The target is a DUF222 domain-containing protein from Intrasporangiaceae.

Target sequence: MTNASELLDRAAGHLHAAAHQVEKLGDLRDSLSLRAFAGQIRLNAAGLSGDPQPTDNQQVDWSIPEQLQAALDTLDEIPPLEGPPDLPMWAWHVADLVRSAKDIEAR

Starting binder, a minibinder of 90 residues: SLKEAFIRYLMEAYGLSEEEARKWYAGIYAGPEAYKRLSRELALDLLDMIKGVSEEEKREVLKIVDAIVDAKFVQFMEESIEAHEAAVAQ

A model of the two together, with the target as the first chain:
């Protein structure tokens, strides 16, 4: 049985994986805007979990939008009343990050 | 008011009493406060990567960060209400 705490940690793990991917790209391109985007992803991970840890999940081949979508899908598994009261706001922000990642990829 | 509309949304979407919805609403405010603190830290870290940014310019950026976070919270509430109303209308 998966509880809200475990789902929050999994979602944060996906966010950390995405942030790592974006940070590497920002470093390769010397891009302040990509470093800022990675920071926004890590900010969301911090908001979801008080003690988030990077995950070495088996999905390292996922694109940045796919990692962020996996985080959102994981959050959507949490019954709203079982999560923290601010979970809907954080999920809403992750959805925006998915959109931003897709916009960056399409350019 | 947007606060009262969002509390009504919580009552309808989650089956909460008014007392429960108001308590939930109070708890939601933890999100924007945490978001502001983290966003200010991020902004300062990024500004330190840029040469020639004065202390006054940093203070102005932090004011803009606060305003953006406030606007995002309003947008979140408005979109939540709109999505709920659209779903009920079907």

Every structure here was computed, and each change in binding was likewise a prediction, not a measurement.

## Variant 1: Ala34 to Leu

The starting design was the first parent. Its Ala34, on the binder's second helix, only grazed Trp90 of the target. The change to Leu kept the residue nonpolar but made it larger.

The variant ranked about the same as the parent, which therefore stayed unchanged. Leu34 did settle against the target's Trp90, as a larger nonpolar side chain might be expected to do, but that extra contact alone brought no predicted gain.

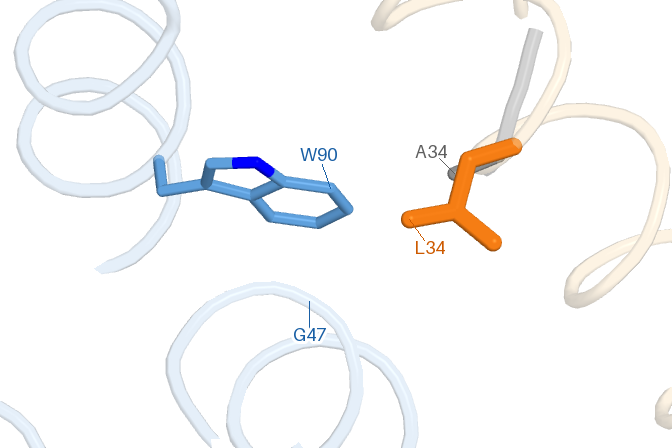
Ala34 to Leu near Gly47 and Trp90 of the target, with the old side chain in gray, the new one in orange and the target's residues in blue. Here and below, any dashes link polar atoms that lie close in one sampled model; the text counts only contacts that most of the models share.

## Variant 2: Tyr14 to Phe and Phe76 to Val

Two changes were made together. Tyr14, on the first helix, lay against the target's Pro80 and Leu81. Phe76, on the third helix, sat among the target's Pro88, Met89 and Trp92. Phe at 14 removed only a hydroxyl, while Val at 76 removed a whole aromatic ring.

By the model, this variant was far less likely to bind, and the parent was kept. The predicted pose was too uncertain for new contacts to be read. The loss of the ring at 76 may have mattered more, being the larger alteration, but this pair could not separate the two changes.

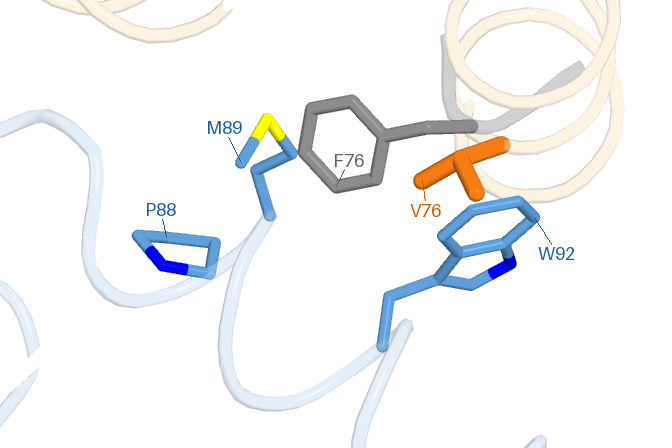
Phe76 to Val, laid onto the earlier design's pose, beside the target's Pro88, Met89 and Trp92.

## Variant 3: Leu46 to Met and Phe76 to Tyr

The parent's Leu46, on the second helix, rested on the target's Ala36, and Phe76 still filled the space by Pro88, Met89 and Trp92. Met gave position 46 a more flexible nonpolar side chain. Tyr kept the ring at 76 and added a hydroxyl.

The variant ranked worse, so neither change was carried forward. Yet Met46 reached the target's Leu32 as well as Ala36, and Tyr76 kept all three of Phe76's contacts. The losses were elsewhere: Tyr14 came away from Leu81, Ile28 from Pro85 and Ile50 from Leu32. One possible cause was the polar hydroxyl placed in a largely nonpolar site, though Met46 could equally have contributed.

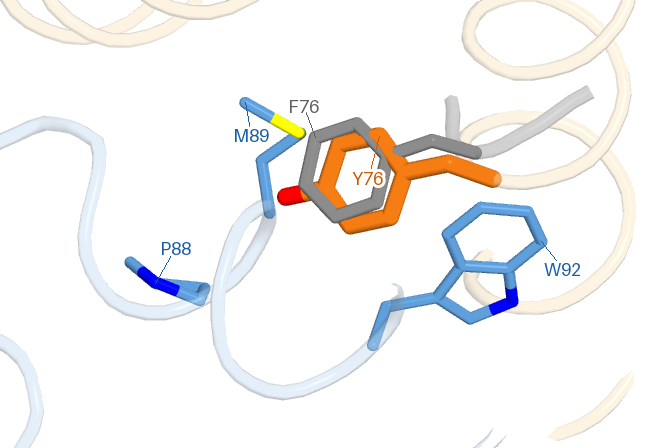
Phe76 to Tyr beside Pro88, Met89 and Trp92 of the target.

## Variant 4: Gln75 to Asn and Phe76 to Val

Here two neighbors on the third helix changed. Gln75 packed against the target's Trp92, which Phe76 also touched along with Pro88 and Met89. Asn is a shorter version of Gln, and Val again took away the ring at 76.

The modelled interface deteriorated badly, and the parent remained in place. No trustworthy pose emerged, so the new contacts were unknown. Both side chains had become smaller beside Trp92, which may have left it poorly covered. Val76 had now appeared in two very poor variants, but never on its own.

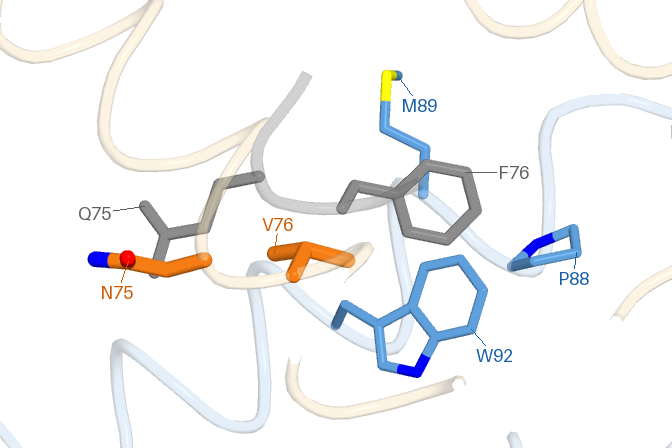
Gln75 to Asn and Phe76 to Val beside the target's Pro88, Met89 and Trp92.

## Variant 5: Ala34 to Leu and Phe76 to Trp

Ala34 to Leu returned, this time paired with a larger aromatic at 76. In the parent, Ala34 hardly met the target's Trp90, while Phe76 touched Pro88, Met89 and Trp92.

This variant ranked far better and became the new parent, with both changes carried forward. Leu34 packed on Trp90, and Trp76 held the same three target residues as Phe76 had. Since Leu34 alone had made almost no difference, much of the gain probably came from Trp76, whose broader aromatic surface suits a nonpolar site. Trp76 was not tried without Leu34, however, so a joint effect remained possible.

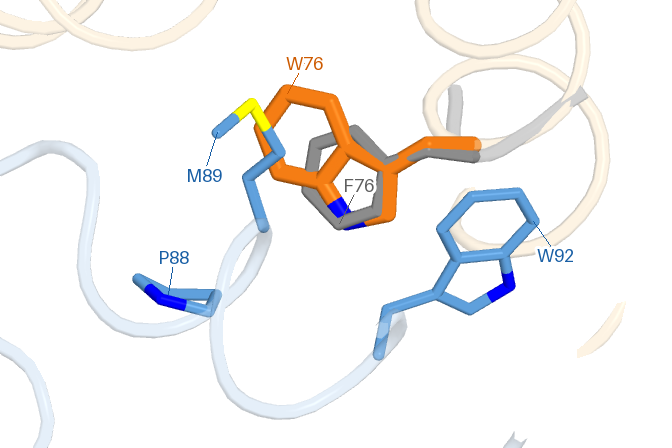
Phe76 to Trp among the target's Pro88, Met89 and Trp92.

## Variant 6: Ile28 to Phe

Ile28, on the second helix, packed on the target's Pro85, which lies in a loop. Phe offered a larger, flat ring at the same place.

The result was far worse, and Ile28 was retained. Phe28 still touched Pro85 and also met Asp86. Tyr35 gained a hydrogen bond to the target's His93 and Leu46 gained contacts with Leu32 and Arg35, but Leu34 lost Trp90. The bulkier ring may have been too large for this spot, so that added contacts did not repay the disturbance.

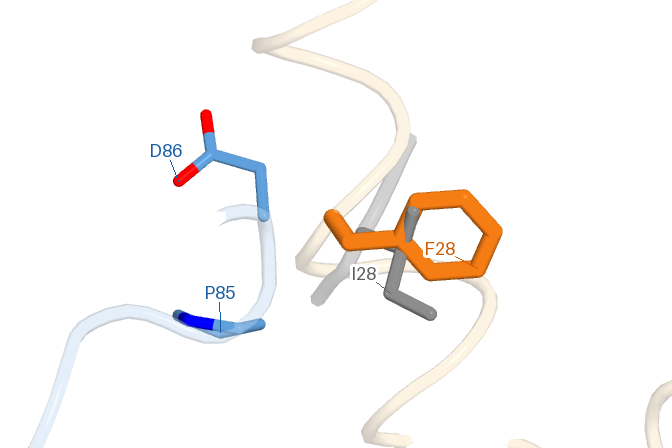
Ile28 to Phe beside Pro85 and Asp86 of the target.

## Variant 7: Leu47 to Ala

Leu47 sat on the second helix but had no steady contact with the target. Ala shortened this nonpolar side chain.

The variant ranked worse, leaving the parent as it was. Ala47 made no steady target contact either, so the interface did not explain the drop. Losing nonpolar bulk may have weakened the binder's own packing, but the contacts could not confirm that.

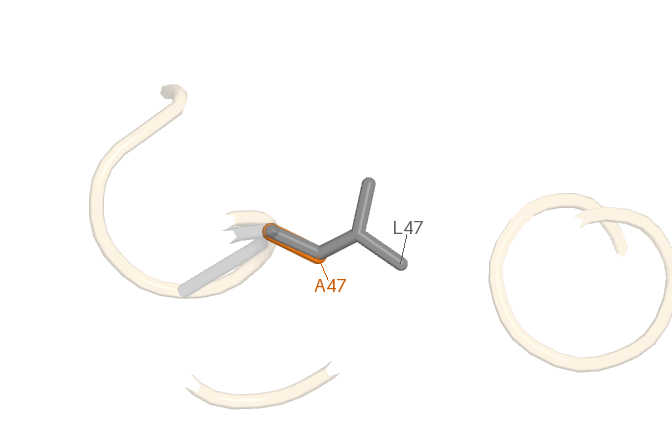
Leu47 to Ala, with no target residue close enough to be drawn.

## Variant 8: Tyr14 to Arg

Position 14 was now changed alone. The parent's Tyr14 packed on the target's Pro80 and Leu81, and Arg replaced its aromatic ring with a long, positively charged side chain.

Predicted binding fell sharply, and Tyr14 stayed. Arg14 made only slight contact with Pro80 and Pro88. Elsewhere, Leu46 gained Leu32 and Arg35, and Lys72 formed a salt bridge with the target's Asp96, yet these did not rescue the ranking. A charged group was probably a poor substitute for an aromatic one against nonpolar Pro80 and Leu81.

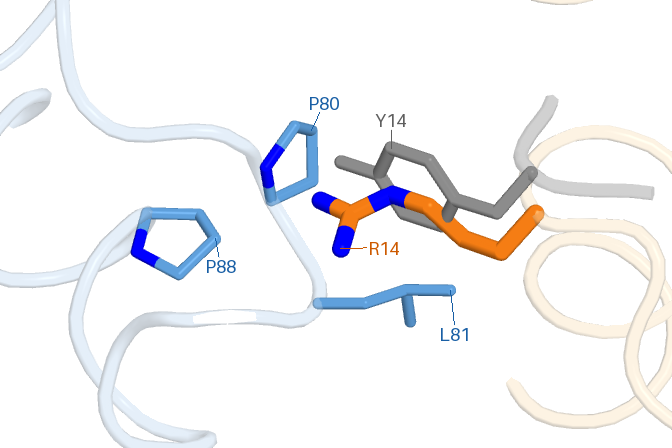
Tyr14 to Arg near Pro80, Leu81 and Pro88 of the target.

## Variant 9: Gly27 to Glu

Gly27, on the second helix, came only lightly into contact with the target's Pro85. Glu added a long, negatively charged side chain.

There was next to no difference in rank, and the change was not carried forward. Glu27 did pack on Pro85, but the extra contact brought no clear predicted benefit. A charged group gains little from a nonpolar partner such as proline, which may be why.

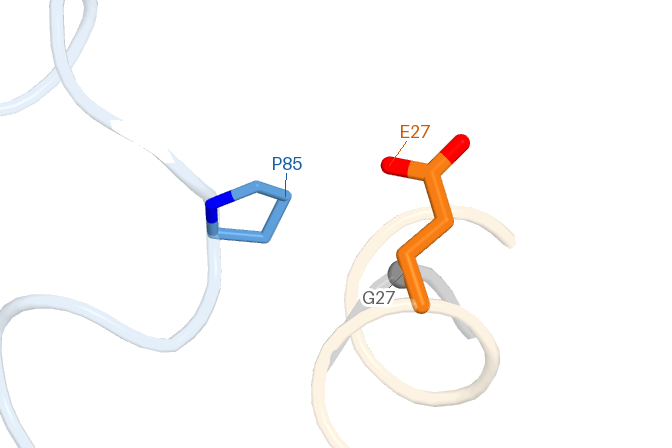
Gly27 to Glu beside the target's Pro85.

## Variant 10: Leu38 to Ala

On the second helix, Leu38 packed on the target's Leu43. Ala kept the position nonpolar but removed most of the side chain.

The variant was far less likely to bind, by the model, and Leu38 was kept. Ala38 still touched Leu43, and there were gains elsewhere: Leu46 met Leu32 and Arg35, and Lys72 formed a salt bridge with Asp96. Leu34, however, lost Trp90. The smaller side chain probably covered less nonpolar surface, even though the contact with Leu43 survived in name.

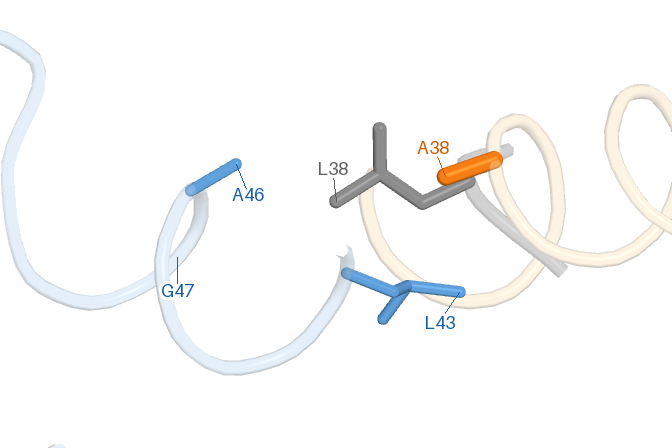
Leu38 to Ala near the target's Leu43, Ala46 and Gly47.

## Variant 11: Lys3 to Arg and Arg59 to Glu

Neither Lys3, on the first helix, nor Arg59, on the third, had steady contact with the target. The first change preserved a positive charge, while the second reversed one.

Together they ranked worse, and the parent was unchanged. Both new residues also stayed clear of the target, while Phe73 gained a contact with its Met89. The contacts did not account for the decline, and the pair left it unclear which change was responsible.

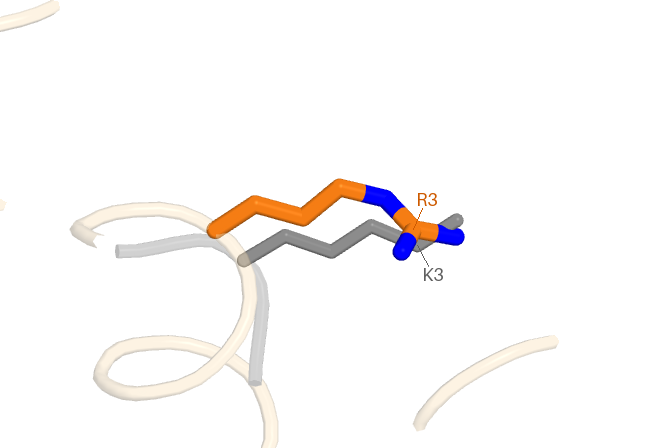
Lys3 to Arg, with no target residue close enough to be drawn.

## Variant 12: Tyr35 to Lys

Tyr35, on the second helix, packed on three target residues: Leu43, Trp90 and His93. Lys exchanged its ring for a flexible, charged chain.

The modelled interface deteriorated greatly, so Tyr35 remained. The new pose was too uncertain to show where Lys35 went. Its lack of an aromatic ring was a likely handicap beside Trp90 and His93.

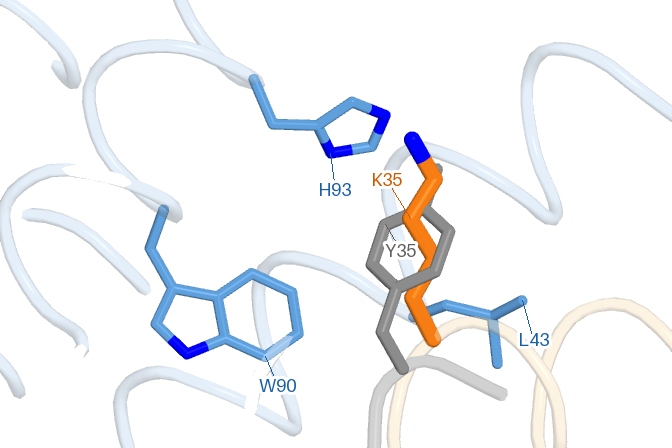
Tyr35 to Lys near the target's Leu43, Trp90 and His93.

## Variant 13: Leu42 to Lys and Leu46 to Lys

These two leucines lay along the second helix. Leu42 packed on the target's Gly39 and Gln40, and Leu46 on its Ala36. Both became Lys, adding two positive charges.

This variant ranked far worse, and both leucines were kept. No reliable pose was available for reading new contacts. Placing charge where nonpolar side chains had packed was probably costly, though the share owed to each Lys was unknown.

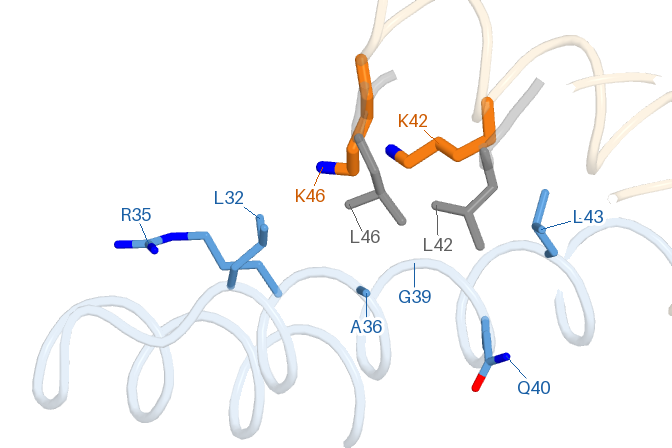
Leu42 to Lys and Leu46 to Lys near the target's Leu32, Arg35, Ala36, Gly39, Gln40 and Leu43.

## Variant 14: Gly31 to Arg

Gly31, on the second helix, lay close to the target's Asp86, Met89 and Trp90 but touched them only lightly. Arg introduced a long, positively charged side chain near an acidic residue.

Despite that apparent match, the variant ranked far worse, and Gly31 stayed. Arg31 formed a salt bridge with Asp86 and a hydrogen bond to the backbone of Gly47. Meanwhile Pro32 lost Met89, Leu34 lost Trp90, and Tyr35 exchanged packing on His93 for a hydrogen bond to it. The large side chain may have disturbed its surroundings more than its new polar contacts helped.

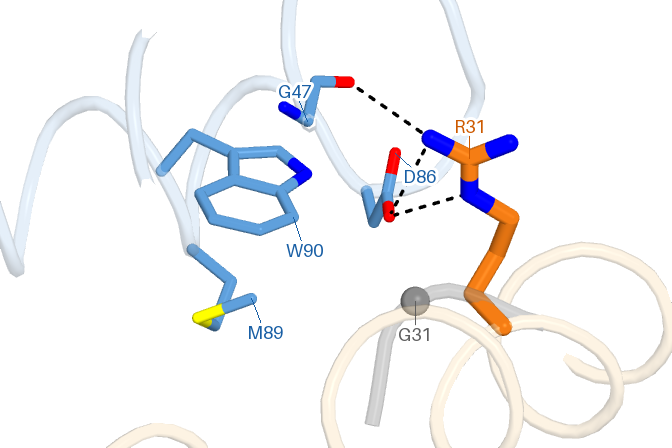
Gly31 to Arg near Gly47, Asp86, Met89 and Trp90 of the target.

## Variant 15: Lys72 to Thr

Lys72, on the third helix, packed on the target's Trp92 and His93. Thr was shorter and uncharged.

The variant ranked worse, and Lys72 was retained. Thr72 kept Trp92 but no longer reached His93, and Leu34 lost its contact with Trp90. The shorter side chain probably could not cover as much of the target.

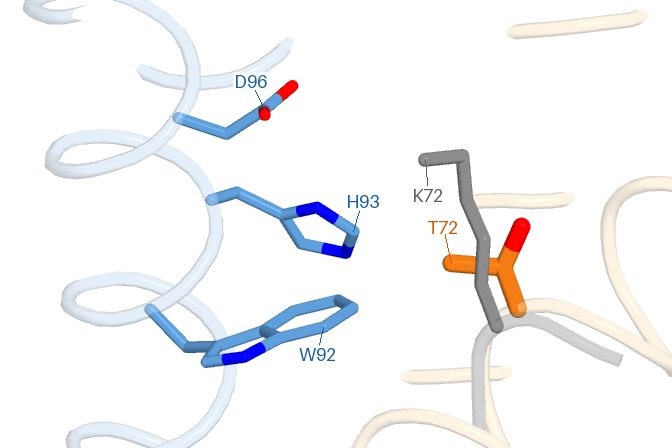
Lys72 to Thr near the target's Trp92, His93 and Asp96.

## Variant 16: Val69 to Ala

Val69 was on the third helix, without steady contact with the target. Ala trimmed it to a smaller nonpolar side chain.

This variant ranked better and became the new parent, adding Ala69 to Leu34 and Trp76. Position 69 still had no steady target contact, so the interface offered no explanation for the gain.

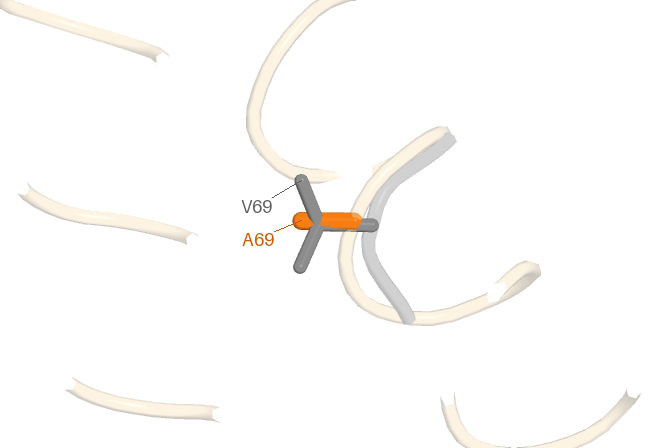
Val69 to Ala, with no target residue close enough to be drawn.

## Variant 17: Gly31 to Ser and Gln75 to Arg

Gly31 again only skimmed Asp86, Met89 and Trp90, while Gln75 packed on Trp92. Ser added a small polar group at 31, and Arg added length and positive charge at 75.

The pair ranked far worse, so the parent was kept. Ser31 packed on Asp86 and Met89 and formed a hydrogen bond to Asp86. Arg75 still packed on Trp92 but came close to the target's Arg99, where like charges would repel. Pro32 lost Met89 and Leu34 lost Trp90, despite gains by Trp24, Leu38 and Phe73. The repulsion may have contributed, but the blame could not be divided between the two changes.

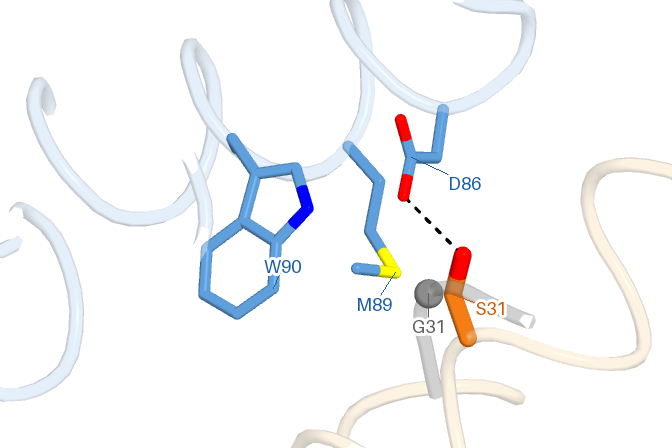
Gly31 to Ser near the target's Asp86, Met89 and Trp90.

## Variant 18: Leu38 to Ala

The earlier change at 38 was repeated in the newer parent, which now carried Ala69. Leu38 again packed on the target's Leu43.

Once more the variant ranked far worse, and Leu38 was kept. This time the pose was too uncertain to read. The repeated loss fitted the view that Ala was too small here, and Ala69 did not make up for it.

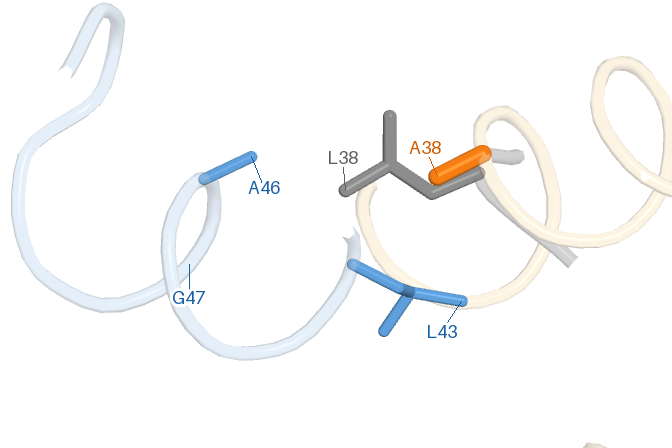
Leu38 to Ala near Leu43, Ala46 and Gly47 of the target.

## What this target wants from a binder

The best design was the last parent, carrying Ala34 to Leu, Phe76 to Trp and Val69 to Ala. It ranked far better than the starting design.

Final binder sequence: SLKEAFIRYLMEAYGLSEEEARKWYAGIYAGPELYKRLSRELALDLLDMIKGVSEEEKREVLKIVDAIADAKFVQWMEESIEAHEAAVAQ

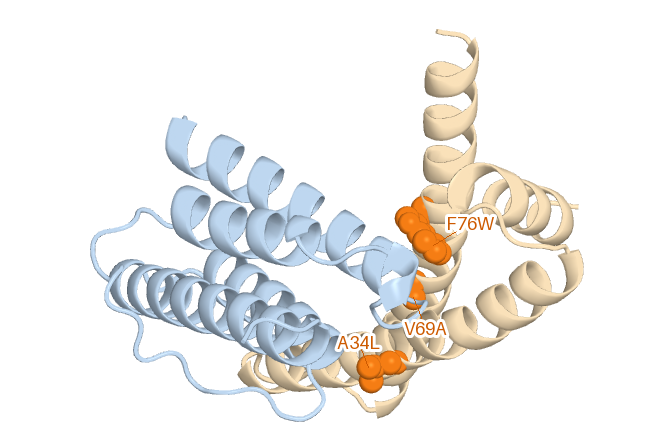
The whole final complex, with the target in pale blue, the binder in pale orange and the side chains that differ from the start as orange spheres.

The predictions favored a broad nonpolar and aromatic surface on the binder. At 76, a large aromatic looked best: Trp came with the great gain, while Tyr and Val appeared only in poorer variants, always beside another change. Tyr14 and Tyr35 suited their sites by Pro80 and Leu81, and by Leu43, Trp90 and His93; a charged replacement at either was strongly disfavored.

Along the second helix, Leu38 needed its full size, and Ile28 was preferred to the bulkier Phe. Leu42 and Leu46 appeared to need nonpolar side chains, although Lys was tested only at both together. Gly31 was best left small: Arg fared very badly despite its salt bridge, and Ser did too, though alongside Arg75. On the third helix, Lys72 was favored over the shorter Thr for covering Trp92 and His93.

Contact counts alone were a poor guide. Leu34 and Glu27 each gained a contact without clear benefit, while changes at 47 and 69, away from the target, still shifted the ranking. For a new binder, the predictions favor keeping the aromatic and nonpolar core, avoiding charge within it, and treating added polar contacts with caution.